The target was an unannotated protein from Nocardioides, possibly only one domain of it, and no function is assumed for it here.

Target sequence: MASLPDPHPASAAARVGPTTYVSSVLPWRACGARTPWVGTTHTDKTAHAVDDLLLHLRAADGLVWGGDWNHALSGREYAGSLGGRKVVLDAVDQLDLSVPTADLPHPIDGLLSIDHVAVPRGTATTASRLPAERDGTRLSDHDAYVVEVFTASAVE

The binder was a minibinder of 89 residues, which met the target mainly through two helices and the loop between them.

Starting binder sequence: MSDDKIVRYDYEVHYGEGNILSIRISRGGDSASVSFLVASREEARAVRDTALLILRAVEYSGERLSPAELVEALEDLPEDYPNVRRYRR

The site on the target was built mostly from loops. Trp28, Arg29, Ala30 and Arg34 lay near Thr40 and Thr41, with His42 and Thr43 at the start of a helix. Arg76, Tyr78, Ala79 and Ser81 led to Leu82 and Gly83, and a further stretch held His106, Pro107, Ile108, Leu111 and Ile114, with Arg138 and Asp141 close by. The surface therefore offered both greasy patches and several positive charges. In the starting pose, the binder's first helix covered Arg76, Leu111 and the His106 to Ile108 stretch, while its second helix reached Arg29, Thr41 and Leu82.

Structures and effects alike were computed, not measured, so whether any of these designs binds is unknown. Each mutant was compared with the current lead, the best design up to that point.

## Tyr60 to Phe

Affinity annotation (Tyr60 to Phe): a predicted improvement over the starting design, so the change was kept. Residue 60 sat on the binder's first helix. Tyr60 had packed against the target's His106, Pro107, Ile108 and Asp141 and hydrogen-bonded to Arg138. Phe60 kept the packing and also lay against Arg138, but without a hydroxyl it lost the hydrogen bond. The likely reason is that the aromatic ring mattered more here than the polar group.

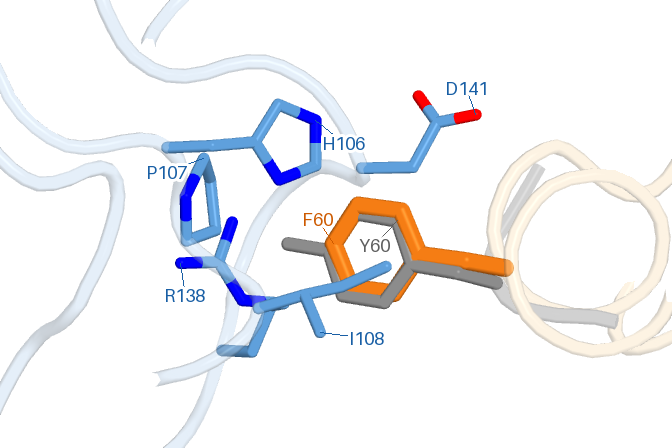
Tyr60 to Phe beside the target's His106, Pro107, Ile108, Arg138 and Asp141, with the old side chain in gray, the new one in orange and the target's residues in blue. Dashes in these pictures mark polar contacts in a single prediction; the text goes by what most predictions agree on, which may be fewer bonds.

## Arg56 to Asn with Glu63 to Pro

Predicted outcome for Arg56 to Asn together with Glu63 to Pro: a large loss of affinity, and the current lead stayed as it was. Arg56, on the first helix, had packed on the target's Ile108, which the shorter Asn56 hardly reached. Glu63, in the loop between the helices, had packed on and hydrogen-bonded to Trp28 and formed a salt bridge with Arg34. Pro63 kept no lasting contact with the target. Elsewhere, the binder's Asp76 lost its salt bridge with Arg29. Proline's side chain cannot hydrogen-bond to Trp28, which may have contributed, but the two changes came together and their shares cannot be separated.

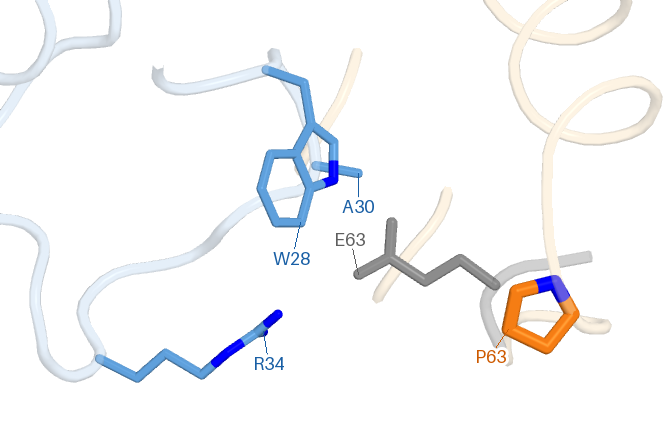
Glu63 to Pro, one of the two changes in this mutant, near the target's Trp28, Ala30 and Arg34.

## Asp76 to Glu

For this binder, Asp76 to Glu was predicted to hinder binding, and it was not kept. Asp76, on the second helix, had made a salt bridge with the target's Arg29, packed on Thr41 and hydrogen-bonded to the backbone of His42. Glu76 preserved the last two contacts but not the salt bridge. The lost charge pairing with Arg29 probably explains the decline.

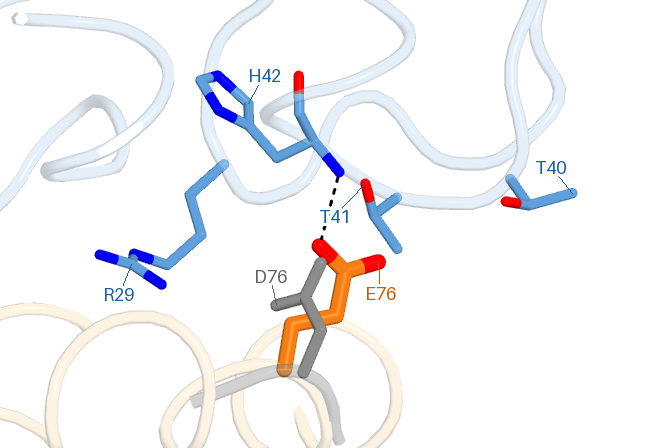
Asp76 to Glu beside the target's Arg29, Thr40, Thr41 and His42.

## Leu53 to Ala with Ala57 to Tyr

Leu53 to Ala and Ala57 to Tyr, made together on the first helix, were predicted to improve binding, and the pair became part of the current lead. Leu53 had packed on the target's Arg76 and Leu111, whereas Ala53 touched only Arg76. Ala57 had made only slight contact with Tyr78 and Ile108. Tyr57 packed on both, and on Trp28, Ala79, His106 and Ile114. The binder's Asp49 also gained a salt bridge with Arg76, while Asp76 lost its contacts with Thr41 and His42. The large aromatic side chain at 57 plausibly suited this greasy patch, though the pair was never split to test that.

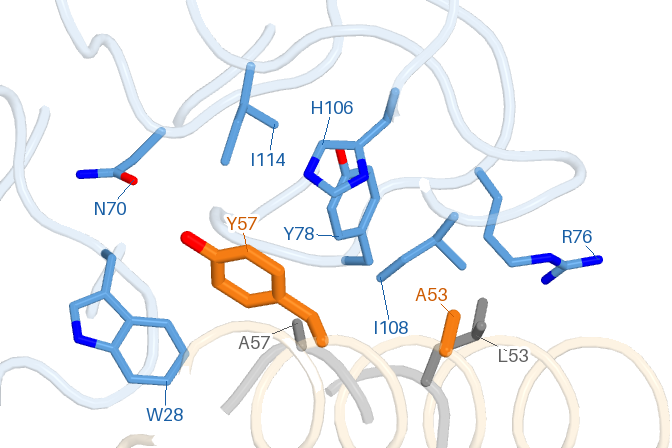
Leu53 to Ala and Ala57 to Tyr among the target's Trp28, Asn70, Arg76, Tyr78, His106, Ile108 and Ile114.

## Leu55 to Lys

Affinity annotation (Leu55 to Lys): no predicted departure from the current lead, which was left unchanged. Residue 55 sat on the first helix but had no lasting contact with the target as either Leu or Lys. Two hydrogen bonds appeared elsewhere, from the binder's Glu63 to Trp28 and from Asp76 to the backbone of His42, without a predicted benefit. A side chain that does not meet the target would be expected to matter little.

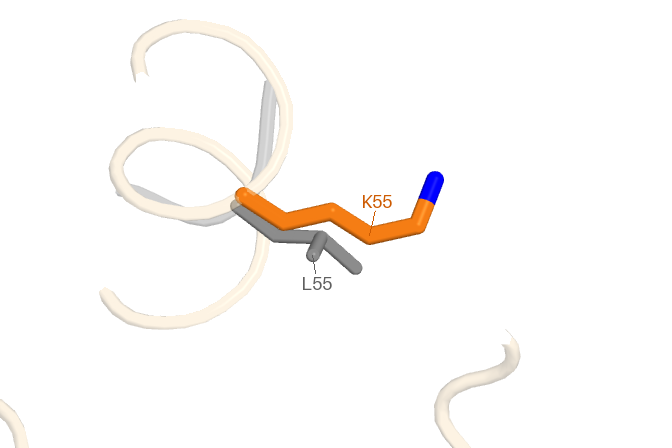
Leu55 to Lys, with no target residue close enough to be drawn.

## Glu79 to Asp

Predicted outcome for Glu79 to Asp: no change in affinity, and the change was not carried forward. Glu79, on the second helix, had hydrogen-bonded to the target's Thr41 and Thr43 and packed on Thr41. Asp79, with the same charge on a shorter side chain, only grazed Thr41. The lost contacts apparently contributed little to the predicted affinity.

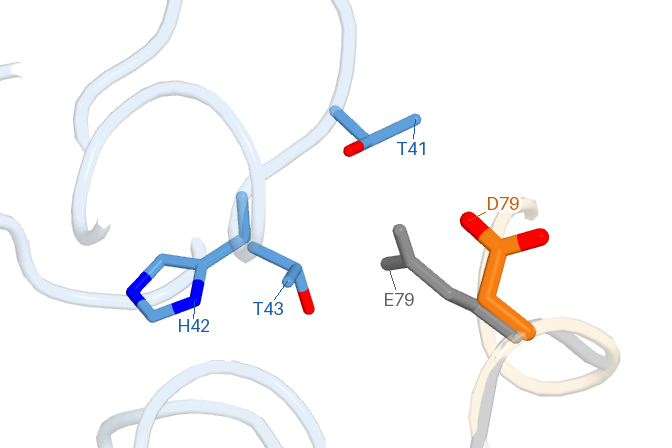
Glu79 to Asp near the target's Thr41, His42 and Thr43.

## Arg56 to Glu

For this binder, Arg56 to Glu was predicted to be binding-neutral, and Arg56 stayed. On the first helix, Arg56 had come only lightly against the target's Ile108 and Asp109, whereas Glu56 packed on Ile108. The binder's Asp76 regained contacts with Thr41 and His42, while Asp49 no longer packed on Arg76. Even a reversal of charge seemed to matter little at this lightly engaged position.

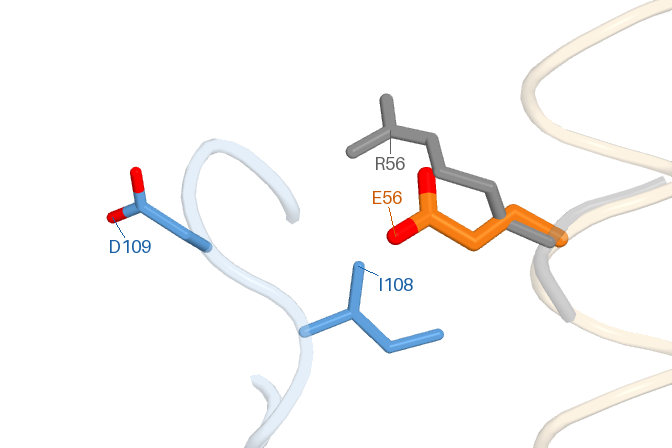
Arg56 to Glu beside the target's Ile108 and Asp109.

## Glu79 to Gln

Glu79 to Gln was predicted to make no difference to binding, so the current lead kept Glu79. The original side chain, on the second helix, had hydrogen-bonded to the target's Thr41 and Thr43 and packed on Thr41. Gln79 is similar in size but uncharged, and it kept only the packing. Neither the negative charge nor the hydrogen bonds appeared essential here.

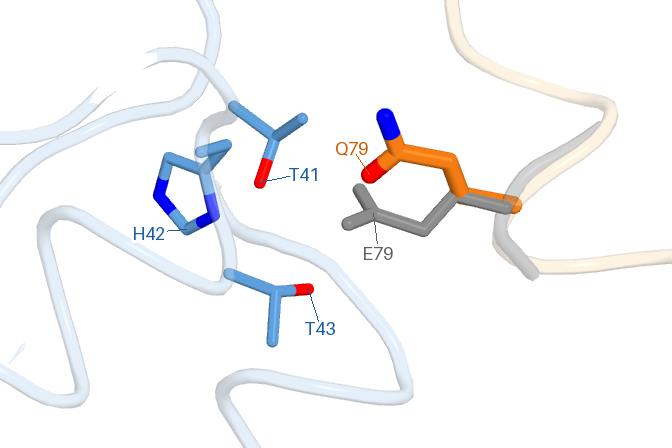
Glu79 to Gln beside the target's Thr41, His42 and Thr43.

## Phe60 to Trp

Affinity annotation (Phe60 to Trp): no predicted departure from the current lead, and Phe60 was retained. Both side chains, on the first helix, packed on the same target residues: His106, Pro107, Ile108, Arg138 and Asp141. Trp is larger, but it is also aromatic, and the extra size reached no additional partner, which is consistent with the flat result.

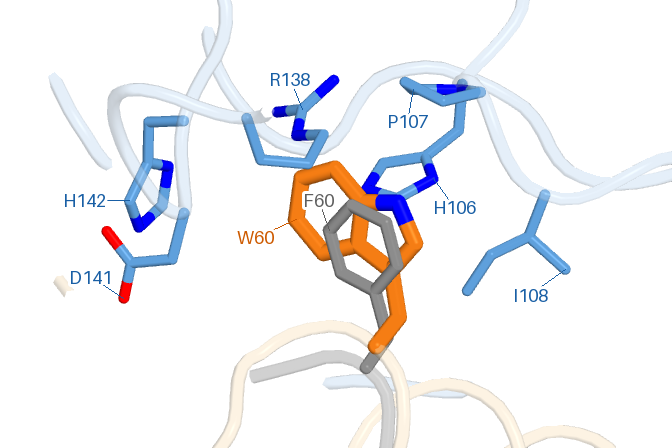
Phe60 to Trp among the target's His106, Pro107, Ile108, Arg138, Asp141 and His142.

## Asp76 to Glu on the later background

Predicted outcome for Asp76 to Glu, now made alongside Phe60, Ala53 and Tyr57: a gain of affinity, and the change was kept. In this lead, Asp76 on the second helix had only brushed the target's Arg29, Thr41 and His42. Glu76 packed on Thr41 and hydrogen-bonded to the backbone of His42. In the earlier attempt, the same change had cost a salt bridge with Arg29; here there was none to lose. The longer acidic side chain probably reached its partners better in this setting.

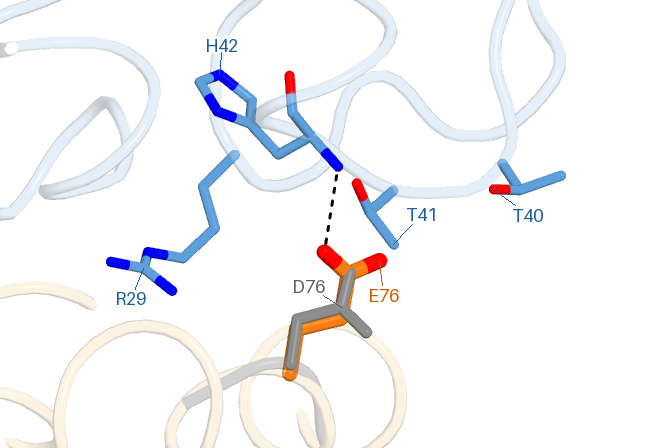
Asp76 to Glu on the later background, with the target's Arg29, Thr40, Thr41 and His42.

## His14 to Arg

For this binder, His14 to Arg was predicted to be binding-neutral, and it was not adopted. Residue 14 lay on the binder's first strand, with no lasting contact with the target before or after the change. The added positive charge had no evident partner there.

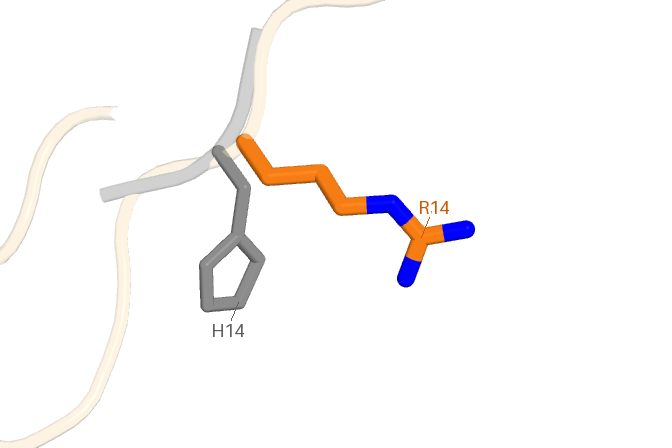
His14 to Arg, with no target residue close enough to be drawn.

## Glu69 to Gln

Glu69 to Gln was predicted to make no difference to binding, and the current lead kept Glu69. The position was on the second helix, but neither side chain held a contact with the target. Removing the charge therefore broke no visible interaction.

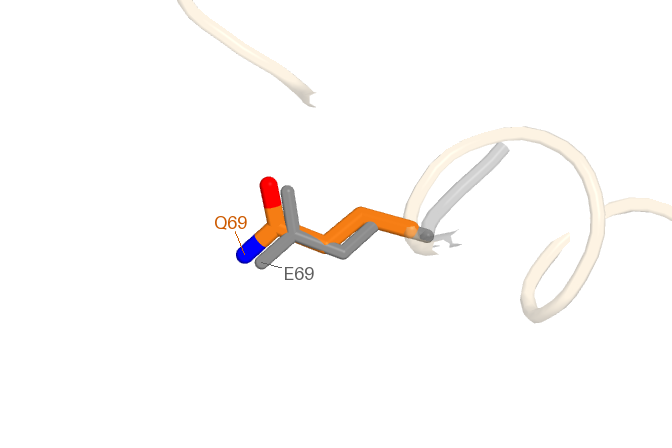
Glu69 to Gln, with no target residue close enough to be drawn.

## Leu77 to Lys

Affinity annotation (Leu77 to Lys): a large predicted decline from the current lead, and the change was rejected. Leu77, on the second helix, had only skimmed the target's Arg29. Lys77 packed on Arg29, His42 and Ser81 and hydrogen-bonded to the last two, so it made more contacts than Leu. It also brought a positive charge close to that of Arg29, and their repulsion is a probable part of the cost. The binder's Leu65 also lost its packing on Trp28.

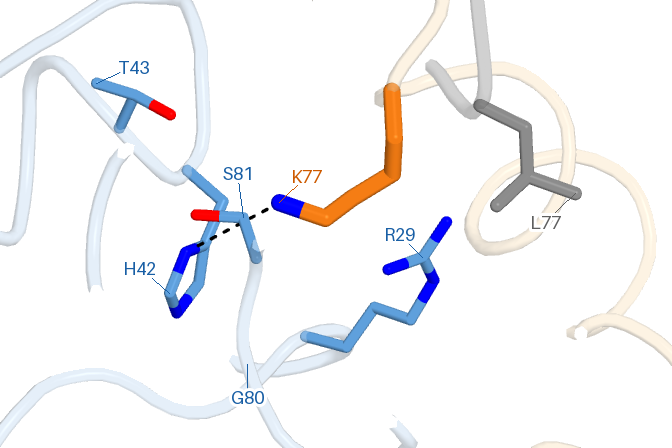
Leu77 to Lys near the target's Arg29, His42, Thr43, Gly80 and Ser81.

## Ile54 to Arg

Predicted outcome for Ile54 to Arg: a loss of affinity, and Ile54 was retained. On the first helix, Ile54 had packed on the target's Arg29 and Tyr78. Arg54 still lay against Arg29, now with like charges close together, but gave up Tyr78. The binder's Glu76 and Glu79 gained salt bridges with Arg29, while Tyr57, Val58 and Glu63 lost their packing on Trp28. Charge repulsion at Arg29 probably contributed to the decline.

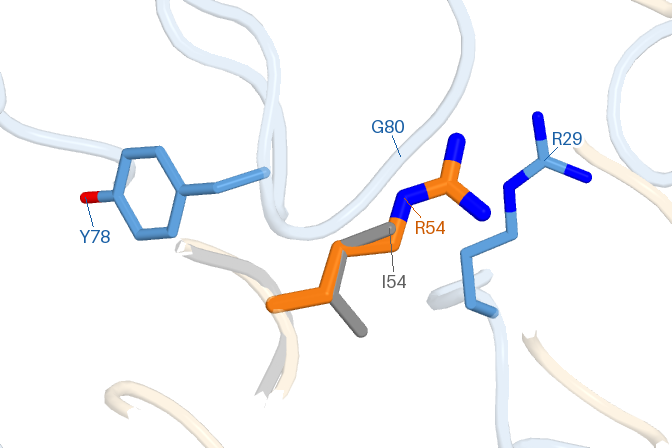
Ile54 to Arg beside the target's Arg29, Tyr78 and Gly80.

## Glu63 to Gln

For this binder, Glu63 to Gln was predicted to be binding-neutral, and it was not carried forward. Glu63, in the loop between the helices, had packed on and hydrogen-bonded to the target's Trp28 and made a salt bridge with Arg34. Gln63 is uncharged and lost the salt bridge, but it kept both contacts with Trp28. Those retained contacts may have been enough to hold the prediction level.

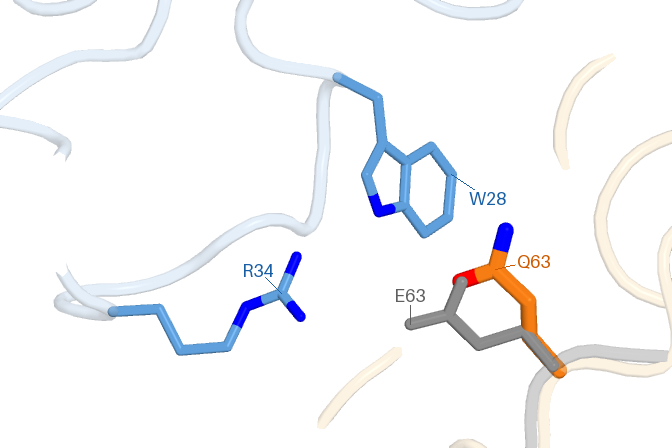
Glu63 to Gln beside the target's Trp28 and Arg34.

## Ile6 to Arg

Ile6 to Arg was predicted to make no difference to binding, and Ile6 stayed. This loop residue had no lasting contact with the target. Arg6 came close to the target's Arg138, which carries the same charge. Some repulsion might be expected, but none was evident in the outcome, and the contacts do not explain why.

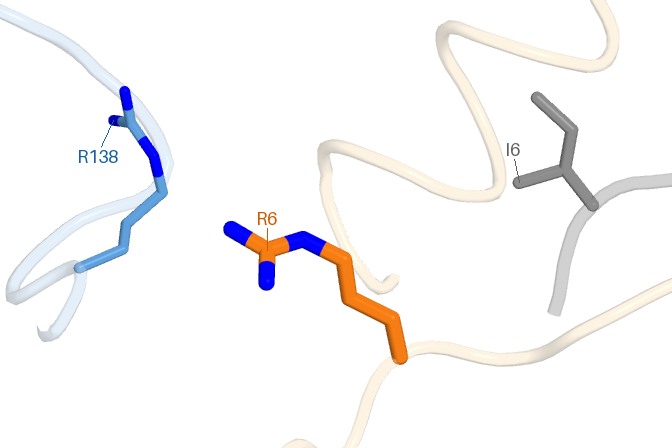
Ile6 to Arg near the target's Arg138, with the old binder laid onto the new pose.

## Glu79 to Asp on the later background

Affinity annotation (Glu79 to Asp, now alongside Glu76): no predicted departure from the current lead, which kept Glu79. On this background, Glu79 on the second helix only packed on the target's Thr41, and the shorter Asp79 barely met it. The small loss of packing was apparently of little consequence.

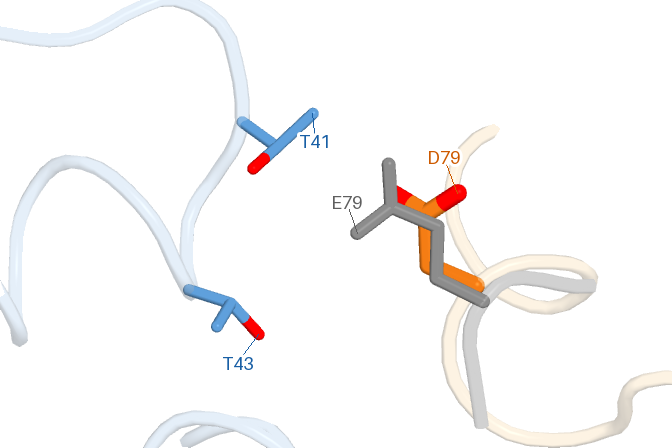
Glu79 to Asp on the later background, with the target's Thr41 and Thr43.

## Glu79 to Thr

Predicted outcome for Glu79 to Thr: no change in affinity, and the change was not adopted. Glu79 had packed on the target's Thr41 from the second helix. Thr79, smaller and uncharged, made no lasting contact at all. The side chain's contact with Thr41 therefore seemed to add little.

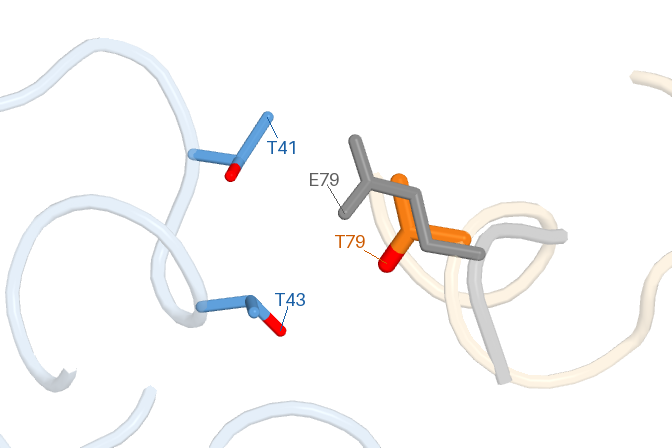
Glu79 to Thr beside the target's Thr41 and Thr43.

## The final design and what the target wants

The best design overall was the one that carried Phe60, Ala53, Tyr57 and Glu76. It was predicted to bind far better than the starting design, and its modelled interface was confident.

Final binder sequence: MSDDKIVRYDYEVHYGEGNILSIRISRGGDSASVSFLVASREEARAVRDTALAILRYVEFSGERLSPAELVEALEELPEDYPNVRRYRR

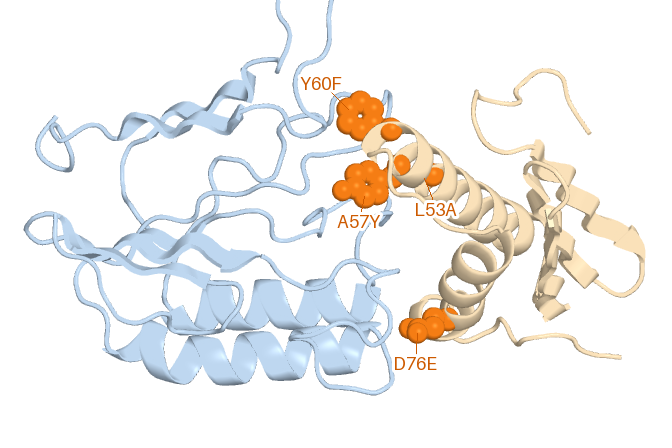
The whole final complex, with the target in pale blue, the binder in pale orange and the side chains that differ from the start as orange spheres.

The predictions favored a binder whose first helix presented aromatic and greasy side chains. Position 60 called for an aromatic residue against His106, Pro107 and Ile108: Phe was preferred to Tyr, and Trp did as well as Phe. At 57, Tyr filled the patch around Trp28, Tyr78, Ile108 and Ile114, although its predicted benefit was seen only together with Ala53. Position 54 favored Ile, against Arg29 and Tyr78, over Arg.

Arg29 shaped much of the second helix's role. The predictions disfavored a positive charge beside it, as Lys77 and Arg54 both showed. Position 76 suited an acidic residue, but the better length depended on the background: Asp while it held a salt bridge with Arg29, and Glu once that contact had gone and Tyr57 was in place. In the final model, Asp80 paired with Arg29 and Asp49 with Arg76. Neither was varied, so their importance remained an inference from the contacts.

In the loop, position 63 favored a side chain that could pack on and hydrogen-bond to Trp28. Glu and Gln served equally, so the charge facing Arg34 seemed dispensable. Proline there was best avoided, with some doubt, because its large predicted loss came together with Asn56. Glu at 56 was neutral on a later background, but that did not settle what Asn56 had cost.

Position 79 tolerated Glu, Asp, Gln and Thr alike, and the single changes tried at 6, 14, 55 and 69 were also neutral. The predictions thus favored spending design effort on the aromatic contacts of the first helix and the acidic contacts of the second, and keeping positive charge away from Arg29.